# Designing a nanobody against a DUF86 protein

The target was a DUF86 domain-containing protein from Anaerolineae: MNERDKTRLADMLDAARTAVAFTVGRTRESLDSDLMFTFAAVRAIEIVGEAAAQVSQPAREQLNHIPWHNIIGMRNRIVHEYMNVDNDIVWEVLTRNLPFLIRQLEKFNSETDDIEPS

The starting binder was a nanobody (VHH) of 124 residues: QVQLVESGGGLVQPGGSLRLSCAASGFTINDYGMGWFRQDPGKEREFVAALIAEITVSAYADSVKGRFTISRDNAKNTLYLQMNNPKPEDTAVYYCARADSDENLMAASAYDYWGQGTQVTVSS

The predicted pose of the binder on its target:
Amino acid sequence: MNERDKTRLADMLDAARTAVAFTVGRTRESLDSDLMFTFAAVRAIEIVGEAAAQVSQPAREQLNHIPWHNIIGMRNRIVHEYMNVDNDIVWEVLTRNLPFLIRQLEKFNSETDDIEPS
Amino acid sequence: QVQLVESGGGLVQPGGSLRLSCAASGFTINDYGMGWFRQDPGKEREFVAALIAEITVSAYADSVKGRFTISRDNAKNTLYLQMNNPKPEDTAVYYCARADSDENLMAASAYDYWGQGTQVTVSS
Repeated sequence: MNERDKTRLADMLDAARTAVAFTVGRTRESLDSDLMFTFAAVRAIEIVGEAAAQVSQPAREQLNHIPWHNIIGMRNRIVHEYMNVDNDIVWEVLTRNLPFLIRQLEKFNSETDDIEPS
Repeated sequence: QVQLVESGGGLVQPGGSLRLSCAASGFTINDYGMGWFRQDPGKEREFVAALIAEITVSAYADSVKGRFTISRDNAKNTLYLQMNNPKPEDTAVYYCARADSDENLMAASAYDYWGQGTQVTVSS
């Protein structure tokens, strides 16, 4: 795994942790009532997808338990139309998909010491 | 059978440091959301810090951000609160707690098991 891939994995981990941390003290309904939370969550999800898209195919194969196409495409599933964010999908990403991604990246890091969040 | 036992409290000088420990038994600490709360006499328990189950994601009360660090050691089945640069207003009984789920971890109502607490006193 090259240094660019390690940097992108660290960016993914940092952004995913940030996104999931926003949920502490919040509920699904917070996405409907707190626009600042919703915008911050969506932006963090976009950063994860952007960083994931820059990870090389060999690195993706090394981390083959990660659903790369779903992670890269998360923003497109969330922002459907020119108007709106689908908050049910945002909540699913924050509470299921990103925790799973974090688990996979932390497991890989503990086995190799190759990535480290800041 | 589930038990949480806090230790490490005591008197500390402003600007010093103190580490609280919470030894867990009857469950695997990594499987649950875990939190630290504190309480002054006659007041409700106040959120301090939480860790999400299984992953290294934490959150802090604004009053302790940048000074306190929550962590866990899975090999010792122990939760920690590192208290750096404590202030007199941090004086309280500190409680360790376990949540059933990672939802609403800043609310004391999310937690189903509590330790007996450890006193921290920051001299003024």

The site comprised the target's helical residues R17, V20, A21, T23, P99, I102, R103 and E106, together with V24 and G25 in a loop. The nanobody met it mainly through CDR2, the second of its three binding loops, while M106 reached in from CDR3. Residues are numbered sequentially along each chain, without an antibody numbering scheme.

All structures and outcomes here are a model's predictions, plausible but never verified by measurement. Each variant was built on, and compared with, the best design so far, called the reference.

1. The binder substitution T56→N was predicted to be strongly deleterious. In the reference, T56 made backbone hydrogen bonds to target R17 and E106, and its side chain also hydrogen-bonded to E106. With asparagine, the nanobody could not be placed reliably on the target. Asparagine can form hydrogen bonds too, so threonine's branched shape or the exact position of its hydroxyl may have mattered.

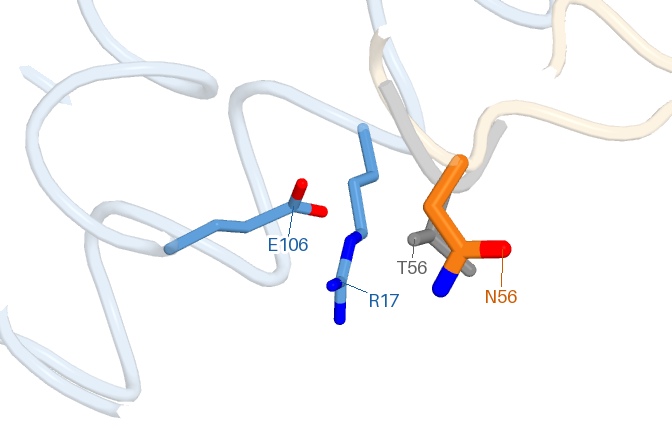
Binder T56→N beside target R17 and E106, with the old side chain in gray, the new one in orange and target residues in blue. Each close-up shows one of several predicted models, with close polar atoms joined by dashes; the text follows the consensus of the predictions, so the two can differ.

2. D102→N, in the binder's CDR3, was computed to be favorable, and this variant became the reference. Neither side chain kept a steady contact with the target, so the contacts did not explain the gain. The substitution removed a negative charge with little change in size, which might have affected the loop's conformation or its longer-range electrostatics.

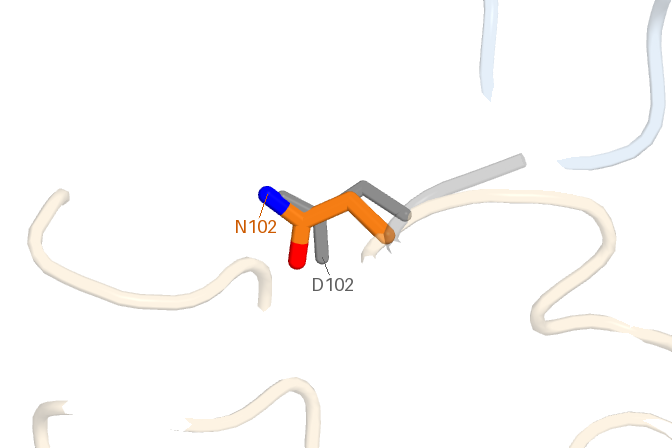
Binder D102→N, with no target residue near enough to be drawn.

3. Together, I55→K and T56→W were computed to be highly unfavorable. Binder I55 had nestled against target P99, I102 and R103, next to the hydrogen bonds of T56, and the variant had no dependable binding geometry. Lysine may have brought an unwelcome positive charge toward target R103, and tryptophan may have been too bulky, but the two effects could not be separated.

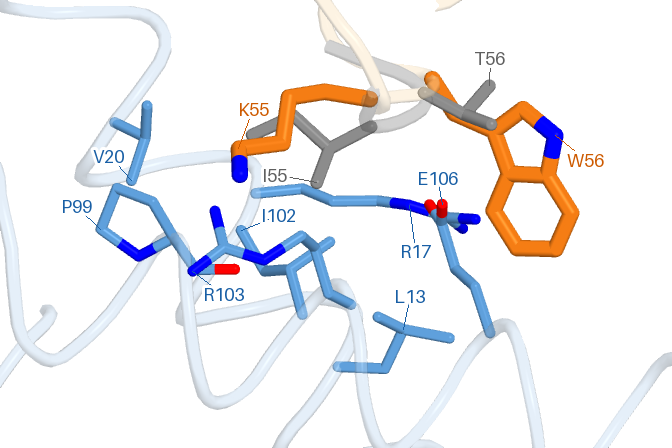
Binder I55→K and T56→W laid onto the reference pose, near target residues including R17, P99, I102, R103 and E106.

4. The pair E54→L and I55→L was predicted to be strongly deleterious. In the reference, binder E54 lay against target R103 and formed a salt bridge with it, while I55 contacted target P99, I102 and R103. No convincing complex emerged for the variant. Leucine cannot form a salt bridge at 54, and at 55 it keeps the hydrophobic character but moves the branch point. Either change could have been responsible.

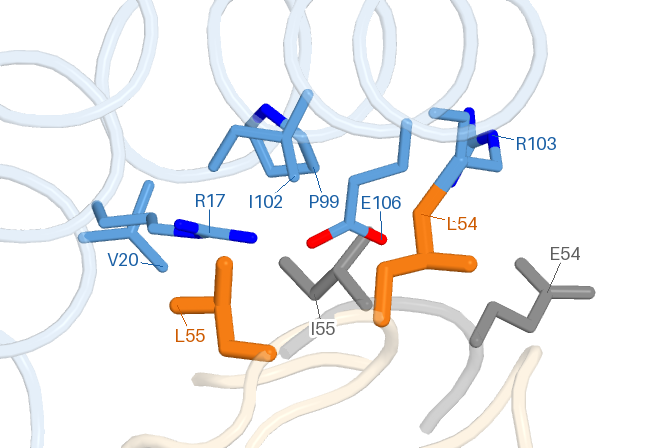
Binder E54→L and I55→L, with target R17, V20, P99, I102, R103 and E106.

5. Combining G33→A in CDR1 with A108→P in CDR3 was predicted to be beneficial, and both were carried forward. Neither binder position made a lasting contact with the target, before or after. Alanine restricts the backbone more than glycine, and proline more than alanine, so stiffer loops were one possible explanation. Neither substitution was tested alone.

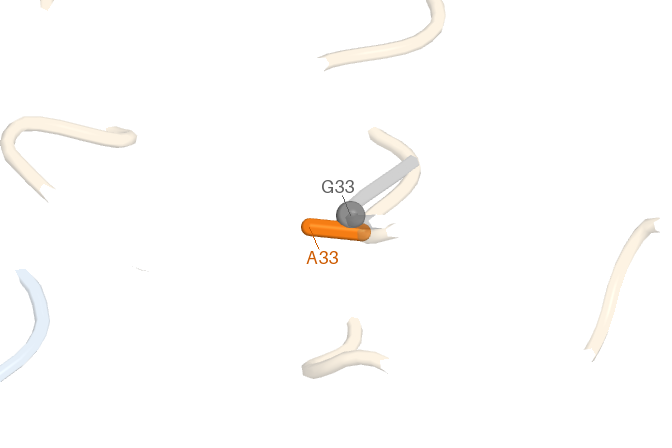
Binder G33→A, with no target residue close enough to appear.

6. A variant carrying I52→R and V57→F was computed to be very unfavorable. Binder I52 had rested on target V24, and V57 had fitted against target R17, V20 and A21. After the change, the nanobody's placement was uncertain. Arginine's charge beside a valine, or a large ring in the space that V57 occupied, could have disrupted this mostly nonpolar packing.

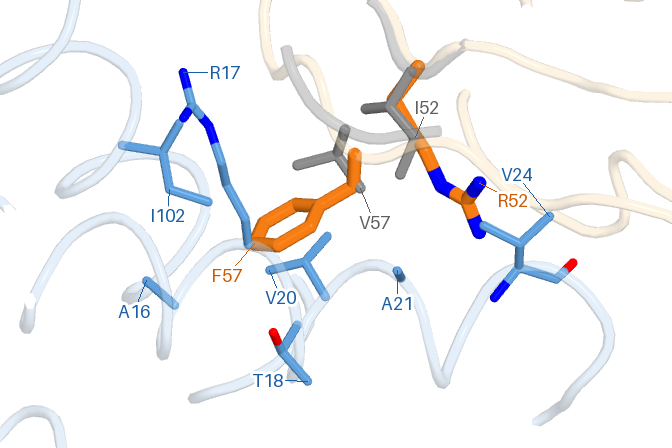
Binder I52→R and V57→F overlaid on the reference pose, with target residues including R17, V20, A21 and V24.

7. A50→L with M106→Y was predicted to be severely deleterious. Binder A50 had only grazed target V24, whereas binder M106 had lain across target V24 and G25. The variant gave no trustworthy pose from which to read new contacts. Both replacements were larger, and tyrosine is less pliable than methionine, so crowding around the target's loop was a plausible cause.

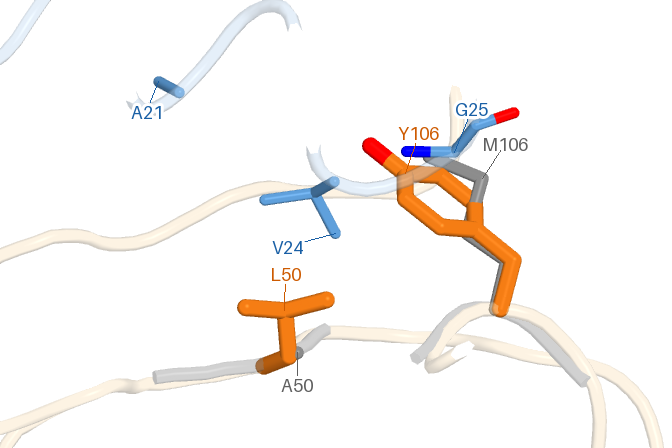
Binder A50→L and M106→Y laid onto the reference pose, beside target A21, V24 and G25.

8. On its own, L105→F in CDR3 was computed to be strongly unfavorable. Binder L105 had made only marginal contact with target V24, yet phenylalanine left the complex without a well-defined arrangement. So slight a contact hardly explained so large an effect. The rigid ring may have crowded the target or reshaped the loop that carried binder M106.

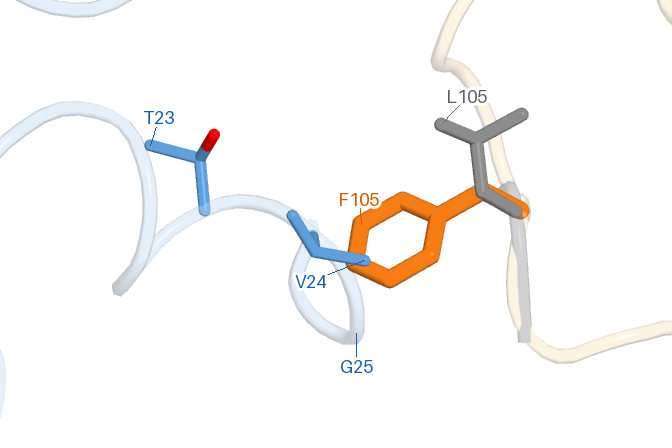
Binder L105→F superimposed on the reference pose, near target T23, V24 and G25.

9. T56→V was predicted to be deleterious. Valine retained the backbone hydrogen bonds to target R17 and E106, but the side-chain hydrogen bond to E106 gave way to simple packing. Valine resembles threonine with a methyl in place of the hydroxyl, so the loss probably reflected that missing bond. The pose survived here and had not with asparagine, suggesting that the branched shape also helped.

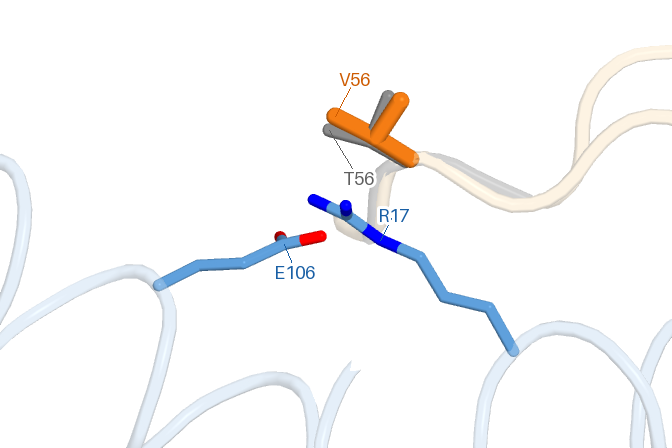
Binder T56→V, with target R17 and E106.

10. Introducing E54→Y and S58→L was computed to be highly unfavorable. Binder E54 had both packed and paired its charge with target R103, while S58 had just brushed target A21. The variant could not be positioned with any certainty. Loss of the salt bridge was a likely contributor, although the added bulk at 58 may also have played a part.

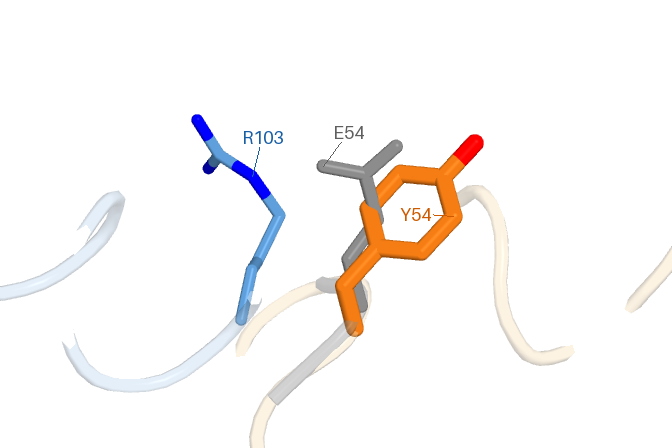
Binder E54→Y laid onto the reference pose, beside target R103.

11. For I55→T combined with M106→E, the effect was predicted to be strongly deleterious. The substitutions altered separate nonpolar contacts, those of binder I55 with target P99, I102 and R103, and of binder M106 with target V24 and G25. No reliable bound arrangement remained. Burying a hydroxyl or a carboxylate without a polar partner is costly, which could have been the problem at either position.

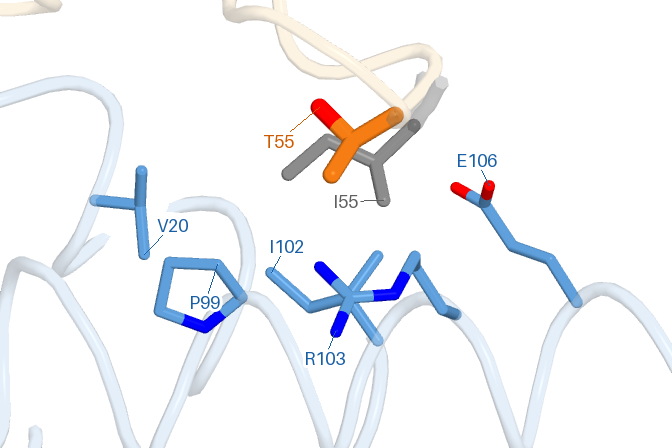
Binder I55→T among target V20, P99, I102, R103 and E106.

12. I52→F was computed to be favorable and joined the reference. Where isoleucine had contacted only target V24, phenylalanine reached both V20 and V24. The broader ring probably covered this hydrophobic patch more fully. Nearby, binder E54 stopped packing against target R103, although their salt bridge remained.

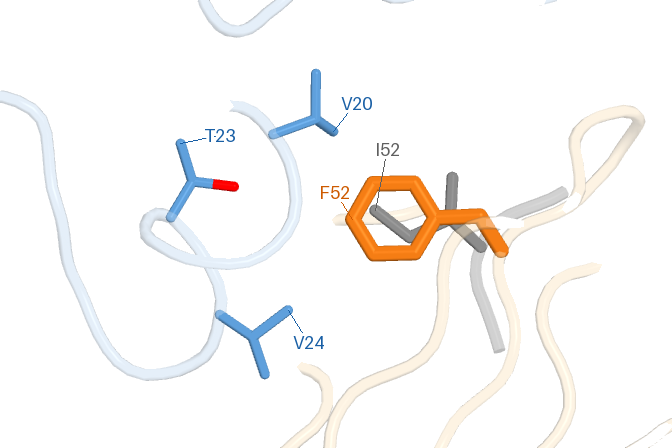
Binder I52→F, with target V20, T23 and V24.

13. The substitution E54→D was predicted to be neutral, so the reference kept its glutamate. Aspartate preserved the salt bridge with target R103 and also packed against that residue. At this binder position, the negative charge seemed to matter more than the length of the side chain carrying it.

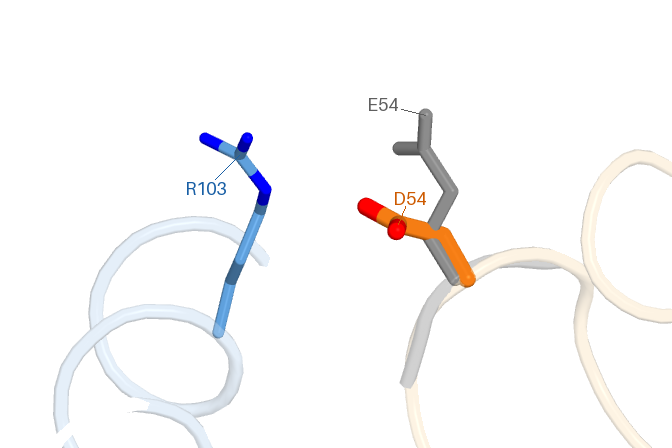
Binder E54→D beside target R103.

14. Pairing E54→L with A59→E was computed to be very unfavorable. Binder E54 had supplied the salt bridge to target R103, and A59 had sat against target V24. The variant yielded no credible pose. It removed an acid from beside an arginine and added one beside a valine, and either mismatch might have accounted for the result.

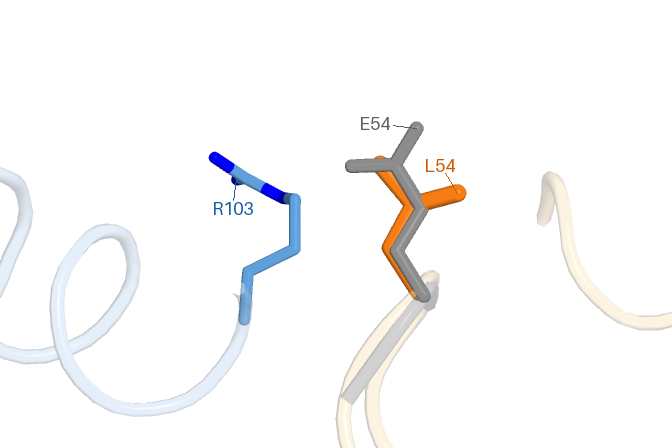
Binder E54→L overlaid on the reference pose, with target R103.

15. S58→A was computed to make essentially no difference and was not carried forward. Serine and alanine each made only glancing contact with target A21. The hydroxyl of binder S58 therefore appeared dispensable, in contrast to that of T56.

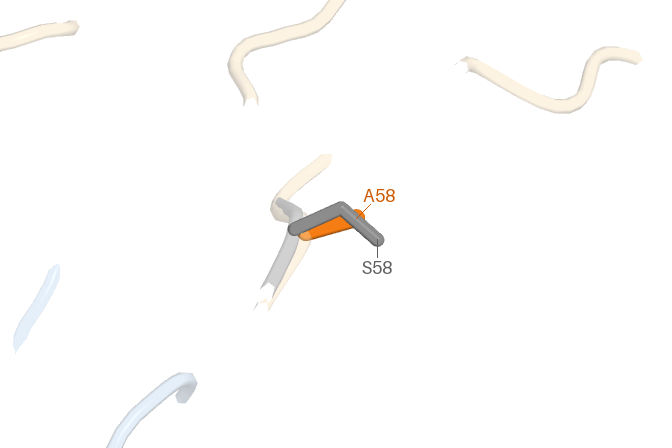
Binder S58→A, with no target residue within drawing distance.

16. The reversion N102→D was predicted to be deleterious, and asparagine stayed. As in variant 2, neither residue at this binder position engaged the target steadily. The preference for the neutral amide thus held after the intervening substitutions, though direct contacts still offered no explanation.

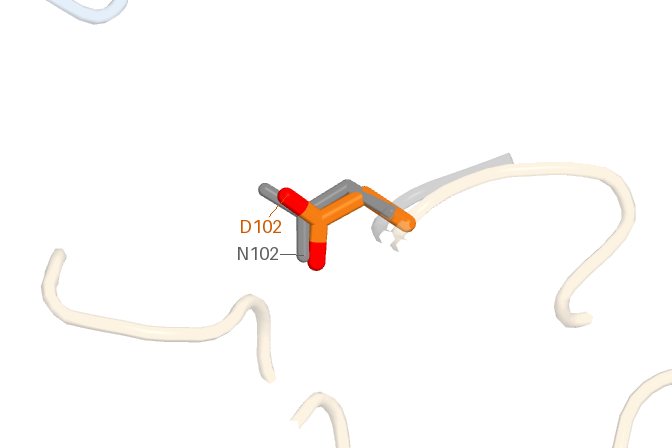
Binder N102→D, with no target residue near enough to show.

17. E54→K was computed to be unfavorable. The salt bridge to target R103 disappeared, and lysine only skimmed target R103 and E106. Set beside the neutral result for aspartate, this charge reversal supported the inference that binder position 54 worked best as an acidic partner for the arginine.

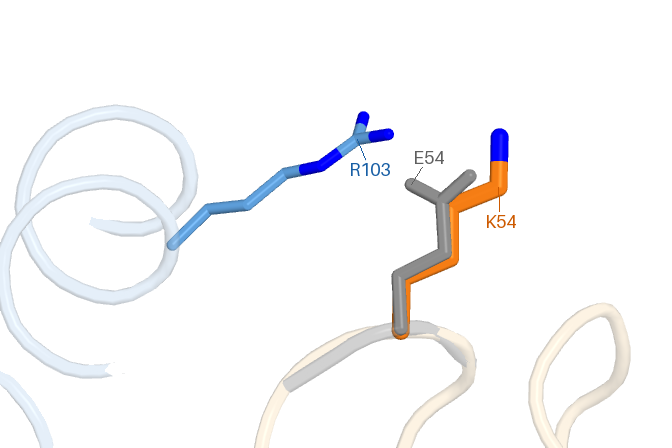
Binder E54→K beside target R103.

The best design overall was variant 12, which carried G33→A, I52→F, D102→N and A108→P: QVQLVESGGGLVQPGGSLRLSCAASGFTINDYAMGWFRQDPGKEREFVAALFAEITVSAYADSVKGRFTISRDNAKNTLYLQMNNPKPEDTAVYYCARADSNENLMAPSAYDYWGQGTQVTVSS

It was computed to be far more favorable than the starting nanobody, and its interface was predicted with moderate confidence. Of its four substitutions, only I52→F made steady contact with the target.

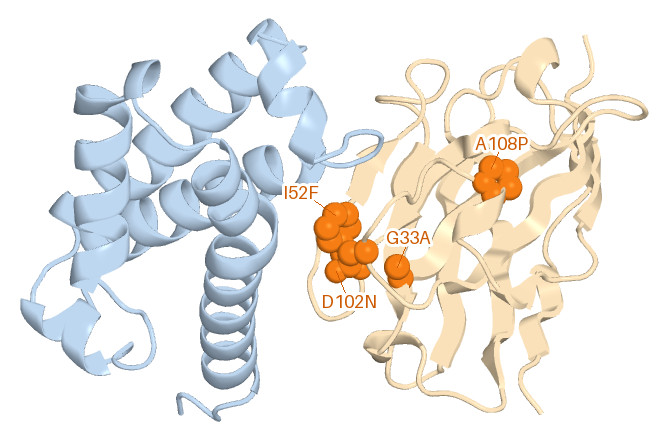
The final complex, with the target in pale blue, the binder in pale orange and side chains that differ from the start as orange spheres.

For this target, the predictions favored an interface carried by CDR2, with hydrophobic side chains fitted to the nonpolar surface. Binder F52 covered target V20 and V24, where an aromatic ring did better than isoleucine. Binder I55 met target P99, I102 and R103, and V57 met target R17, V20 and A21, while binder A59 and M106 gathered around target V24. These last four binder positions were changed only in pairs with another substitution, so their individual needs remained uncertain, but every such variant fared far worse. Away from the contacts, the predictions preferred asparagine to aspartate at binder position 102, and favored A33 and P108 as a pair.

The target's charged residues called for specific partners: glutamate or aspartate at binder position 54 for target R103, and threonine at 56, hydrogen-bonding to target R17 and E106. The changes to avoid, by these predictions, were removing the acid at 54 or the hydroxyl at 56, and putting phenylalanine at 105. The paired variants also cautioned, less directly, against extra bulk at binder positions 50, 57, 58 and 106, and against polar or charged side chains at 52, 55, 59 and 106.